Interviewer: The target is a transglutaminase from Pseudomonadota: MEQVLQTRFGQKPLRVFQAWRQAVATARSLPEPERMQTINDFFNRNLAFVDDQVLWGEVDYWATPLESLGKGGGDCEDFAIAKYFSLIEAGMDSAKLRLTYVKARIGGPDSKVTQAHMVLTYYATPQAEPLVLDNLIGEIRPASRRPDLLPVFSFNRDGVYVPGASTASVDRLSRWKNLMQRMQQQGYYP

The starting minibinder is: GKITRRQMMNLFKEFLKELGGMKKEDRKLLKKIVEKARKRMKGGKEYSLREIIKEFNNVIEEEGNVPDEVLMAIYYFLSEIYYAMQ

Here is the predicted structure of the unmutated complex.
Amino acid sequence: MEQVLQTRFGQKPLRVFQAWRQAVATARSLPEPERMQTINDFFNRNLAFVDDQVLWGEVDYWATPLESLGKGGGDCEDFAIAKYFSLIEAGMDSAKLRLTYVKARIGGPDSKVTQAHMVLTYYATPQAEPLVLDNLIGEIRPASRRPDLLPVFSFNRDGVYVPGASTASVDRLSRWKNLMQRMQQQGYYP
Amino acid sequence: GKITRRQMMNLFKEFLKELGGMKKEDRKLLKKIVEKARKRMKGGKEYSLREIIKEFNNVIEEEGNVPDEVLMAIYYFLSEIYYAMQ
């Protein structure tokens, strides 16, 4: 990972990369609530929100954690993806995590305007109310305390989930397959 | 909650009115997939969301190489069905 970072992005992101390696190592020794808080805080503080078209020249590009840290930023998908893989590396059971697309309400409580947004959700058990890790706020909240977010679908390595469905059921996105291939090529092996 | 295939198609008509920014070819493929799913369902029978997802999975597998934009639109439509059942 470090060699790929230096080759592609030079020396500038090396400090944040080393801080990332420390955050993952620290998180590995923590109970799951503190582990999530550590990783959520790390990326919320160390990535700037930037439209993917500006960074990668592609709309809807899903960056690896290494790529996001190398450029110093990303969009909501890039934040959620970076947290997902970092938590798995820190020892989190991947079955407890989902990347979750939501409709996010914008413009206050009377607004009917929504925007597509992605968060990371954590399930202590398959039936538990999920906790939401979001680049928009530092506090990790249960979904019932995020009424601004309407879940649309979620996914993880097991598949794609629709609200009200208990198991993965539809085909995976090609951008997910591409992301997994780049993760492996960069030396990330979950 | 359960719905009939007619109720599903009514929901799809409303979903299409609010669906913006989709390429013509992707919108055409989305309509084709939903129509194929409807044809797999029996008239008058009520379907759970799980049963509807099964029909969509079968159609998606038959089509092969469904673009991400179309798959995501299908996920959004399935979520509309879920919220309509609440």

All structures and binding outcomes here are computed predictions, not measurements.

On the binder's helix 4, Y75 rests against the target's F153, V160 and L173. Can Y75L out-bind the start?

Designer: Yes, it is predicted to, and it becomes the parent. Leucine keeps the target's F153 and V160 but leaves L173, while binder I53 gains target T167. A compact hydrophobic side chain probably fits this patch better.

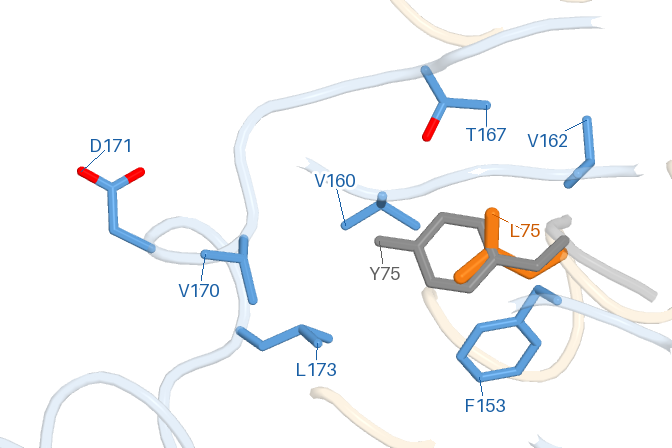
Y75L, with the old side chain gray, the new one orange, and target residues including F153, V160 and L173 blue. Each close-up shows one of several predicted models, with close polar atoms joined by dashes; some don't hold up in repeat predictions, and the text doesn't count them.

Interviewer: On helix 4, binder E69 pairs with target R175 near the like-charged D60, and binder M72 contacts target W62, Y101, F153 and R175. Would you keep E69H/M72L or drop it?

Designer: Drop it; predicted binding suffers badly. Histidine only grazes D60 and R175, and leucine contacts just target F153 and L173. The lost salt bridge, the reduced aromatic packing or both could be responsible.

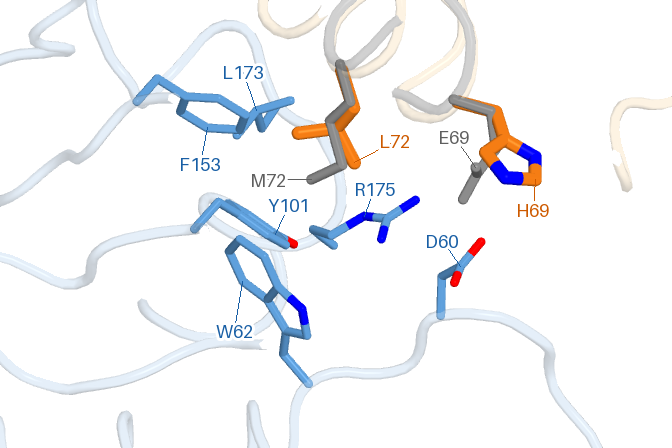
E69H/M72L beside target D60, W62, Y101, F153 and R175.

Interviewer: Binder N57, on helix 3, skims target A168, and binder Y82, on helix 4, lies against target P163. Does N57M/Y82V leave affinity intact?

Designer: No, computed affinity drops. Methionine reaches target T167, but valine hardly meets target V162 and P163. Losing the ring against proline may matter, though either edit could carry the cost.

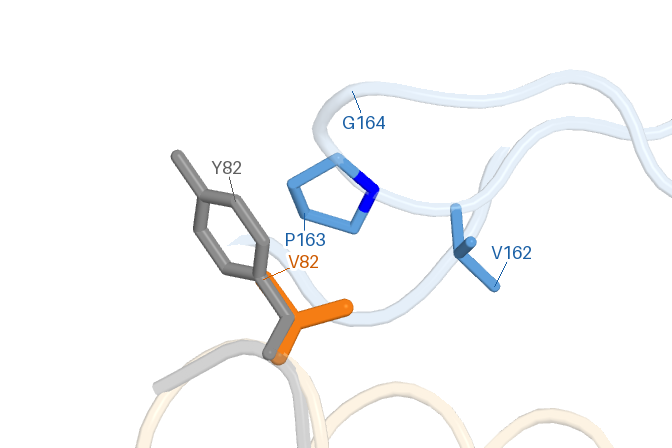
Y82V beside target V162, P163 and G164.

Interviewer: N57M/S79M pairs that methionine with a change at binder S79, which sits against target V152 from helix 4. Is it affinity-enhancing, affinity-reducing or neutral?

Designer: Strongly affinity-reducing, as modelled. Binder M57 meets target R172, and M79 meets target V152 and P163. New contacts appear with target L55 and W56, while binder I53 loses target T167. Extra bulk at 79 may be shifting the binder.

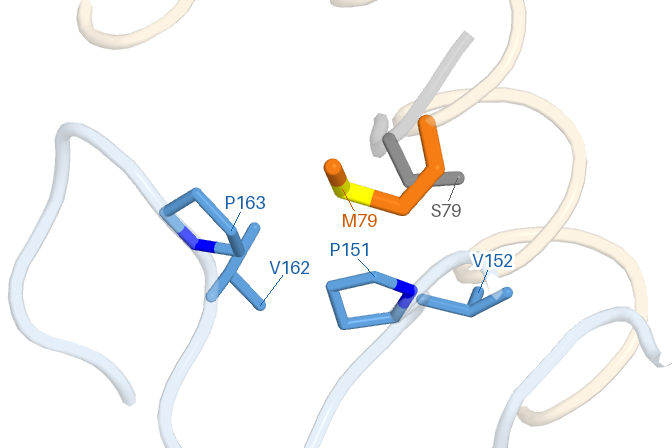
S79M among target P151, V152, V162 and P163.

Interviewer: N57Y replaces the asparagine that skims target A168. Is it a stronger or weaker binder than the parent?

Designer: Weaker, by prediction. Tyrosine finds no stable partner, and binder I53 loses target T167. The ring may keep helix 3 from settling against the target.

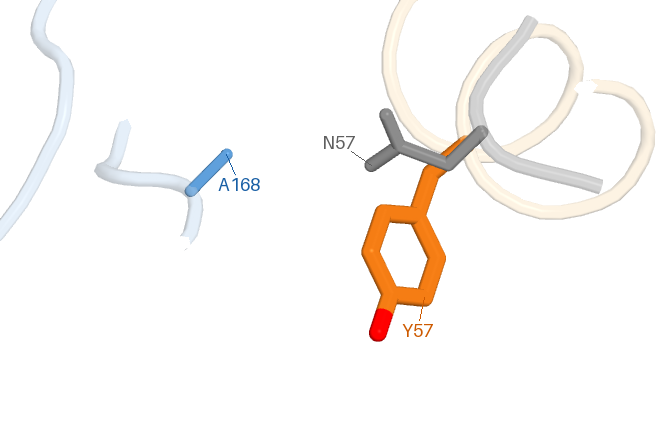
N57Y near target A168.

Interviewer: L75G removes the binder side chain lying against target F153 and V160. Is binding diminished?

Designer: Yes, predicted binding is greatly diminished, and the binder cannot be placed reliably. Glycine probably leaves the hydrophobic patch unfilled and may also loosen the helix.

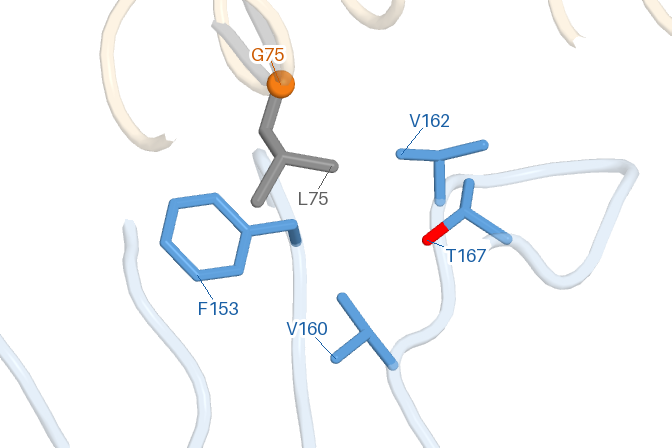
L75G laid onto the parent's pose, with target F153, V160, V162 and T167.

Interviewer: S79L changes only the serine against target V152. Can it out-bind the parent?

Designer: No, it is predicted to fall far short, with no dependable bound arrangement. Together with the methionine design, this suggests that position 79 has little room for a large side chain.

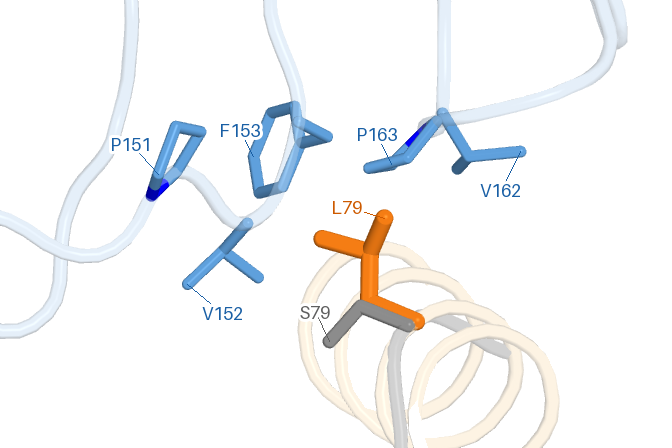
S79L laid onto the parent's pose, near target V152 and P163.

Interviewer: On helix 4, binder D68 contacts target L173, hydrogen-bonds to S174 and the backbones of S174 and R175, and forms a salt bridge with R175. Binder Y83 touches target L150 and hydrogen-bonds to the P151 backbone. Keep D68Q/Y83F or drop it?

Designer: Drop it; modelled binding suffers severely, and no trustworthy pose emerges. Glutamine removes the charge and phenylalanine the hydroxyl, so either could break a polar anchor.

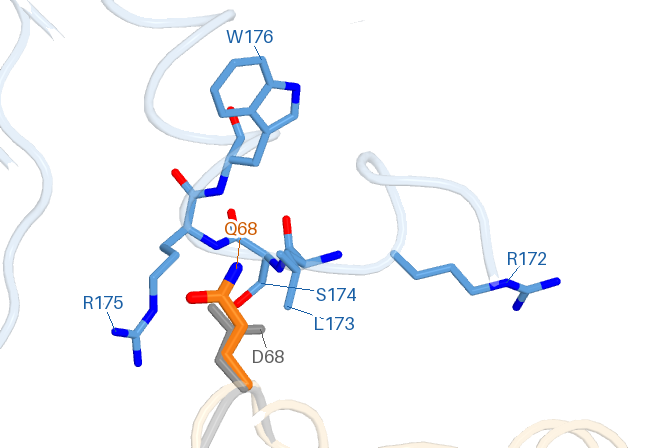
D68Q laid onto the parent's pose, beside target L173, S174 and R175.

Interviewer: E69K/M72I replaces the glutamate near target D60 and R175, and the methionine against the target's aromatic cluster. Is affinity intact?

Designer: No, expected affinity drops. Lysine forms a salt bridge with D60 instead of the old one with R175, and isoleucine keeps only target F153. Relieving charge repulsion apparently does not cover those losses, although the edits cannot be separated.

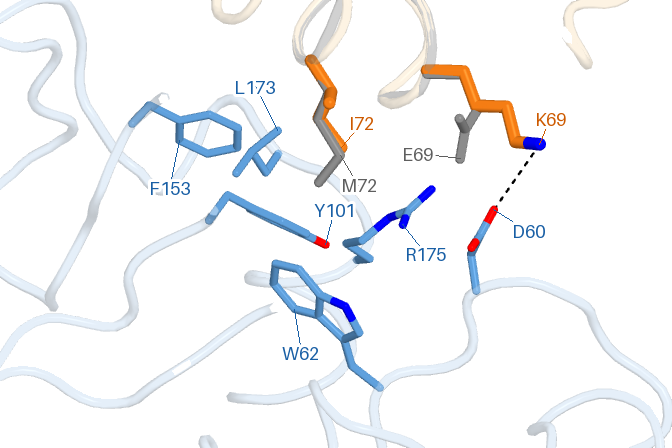
E69K/M72I with target D60, W62, Y101, F153 and R175.

Interviewer: D68E lengthens the acid that holds target L173, S174 and R175. How would you classify it?

Designer: Sharply affinity-reducing in the prediction. Glutamate keeps the salt bridge and the S174 hydrogen bonds, but loses the R175 backbone bond. Both it and binder L71 lose target L173. The site seems to need aspartate's exact reach as well as its charge.

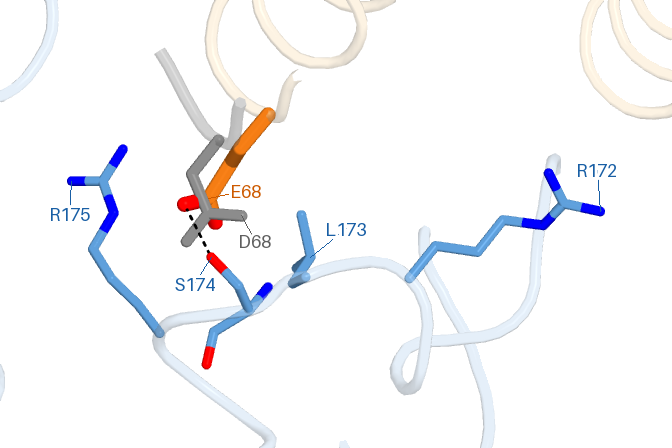
D68E beside target R172, L173, S174 and R175.

Interviewer: D68L puts a hydrocarbon side chain into that same polar network. Stronger or weaker than the parent?

Designer: Much weaker, as computed, with no reliable placement. Leucine resembles aspartate in shape, but its side chain offers neither charge nor hydrogen bonds, which likely explains the loss.

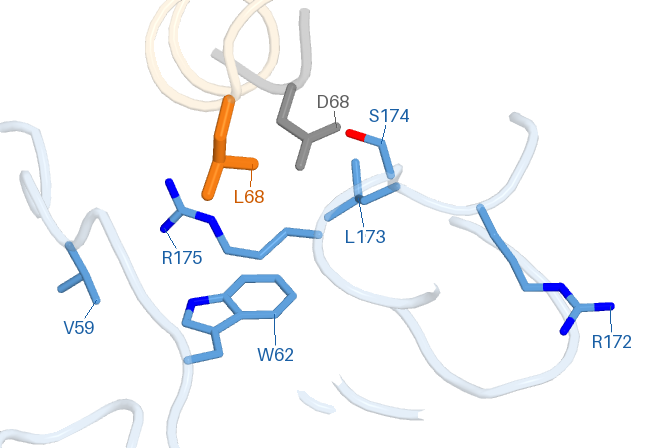
D68L near target W62, L173, S174 and R175.

Interviewer: L75V/Y82F alters the leucine on target F153 and V160 and the tyrosine on target P163. Is binding diminished?

Designer: Yes, predicted binding is diminished. Both positions keep those partners, and valine adds target V170. Binder I53 trades target T167 for S169, and binder Y76 leaves target F153, though new hydrogen bonds form to target S169 and K103. Shorter, beta-branched valine may reseat the helix less favorably, but the missing hydroxyl could also contribute.

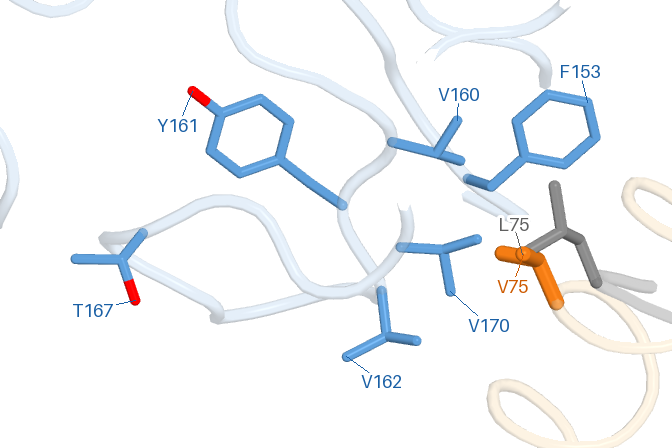
L75V among target F153, V160, V162 and V170.

Interviewer: Binder R50 and E61, on helix 3, make no lasting target contact. Can R50L/E61D out-bind the parent?

Designer: Yes, in the prediction it can, so both edits join Y75L in the parent. Leucine only brushes target A165, while aspartate forms a salt bridge with target R172. Binder N57 now hydrogen-bonds to R172 and the target's T167 backbone. That polar network is a plausible cause, though neither edit appears alone.

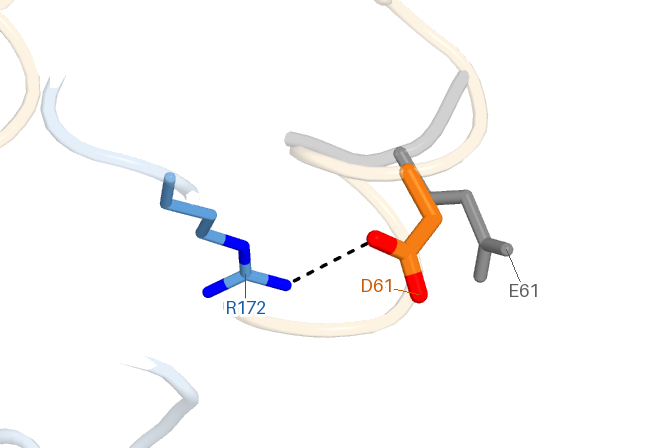
E61D beside target R172.

Interviewer: Binder L19, in a loop, has no consistent target contact, while Y76, on helix 4, lies against target V152 and F153. Would you keep L19R/Y76A?

Designer: Keep it; modelled binding improves, making this the parent. Arginine finds no steady partner, and alanine scarcely reaches V152. However, binder S79 gains a hydrogen bond to the V152 backbone, and binder L75 and Y82 add target V162 and G164, respectively. Removing the ring may let the helix sit closer, but an indirect effect of L19R remains possible.

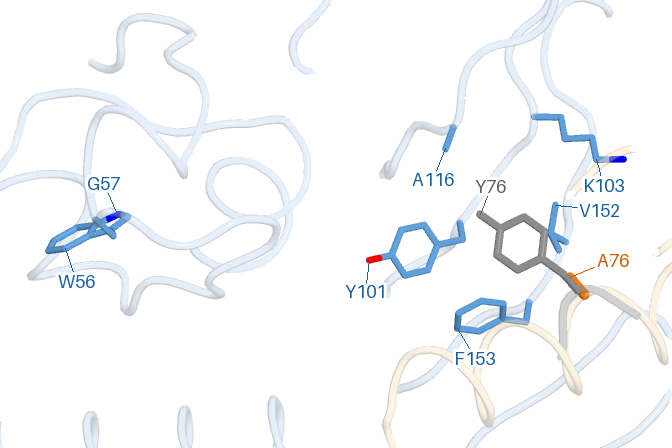
Y76A near target Y101, K103, V152 and F153.

Interviewer: Binder I60, on helix 3, leans on target R172. Does I60L leave affinity intact?

Designer: No, predicted affinity drops. Leucine still contacts R172, but the backbone of binder N57 loses its hydrogen bond to that arginine. The different branching may nudge R172 out of position.

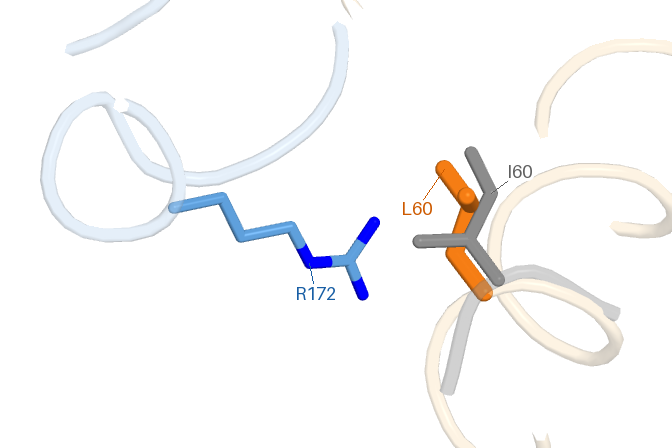
I60L beside target R172.

Interviewer: Which design is best overall?

Designer: L19R/R50L/E61D/Y75L/Y76A, which has a confidently modelled interface and is predicted to bind far better than the start: GKITRRQMMNLFKEFLKERGGMKKEDRKLLKKIVEKARKRMKGGKEYSLLEIIKEFNNVIDEEGNVPDEVLMAILAFLSEIYYAMQ

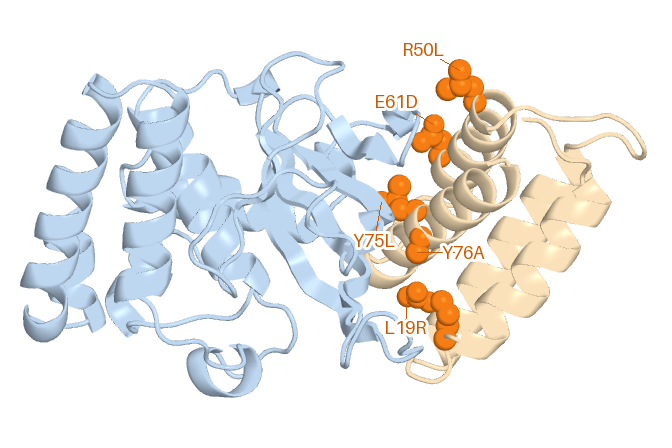
The final complex, with the target pale blue, the binder pale orange, and side chains that differ from the start as orange spheres.

Interviewer: What does this target want from a binder?

Designer: The predictions favor a helix 4 with a hydrophobic middle and polar anchors at its ends. In the middle, they favor binder M72 against target W62, Y101 and F153, L75 against target F153, V160 and V162, and small residues at 76 and 79 near target V152. At one end, binder D68 grips target S174 and R175, with binder E69 also pairing with R175. At the other, binder E80 pairs with target K103, while tyrosines 82 and 83 cover target P163 and L150. On helix 3, they favor binder N57, I60 and D61 gathered around target R172.

They disfavor replacing D68, even with glutamate, along with bulk at 79, glycine at 75, tyrosine at 57 and leucine at 60. Branched replacements at 72 and changes at 69, 82 or 83 also look unfavorable, but that evidence comes only from paired edits.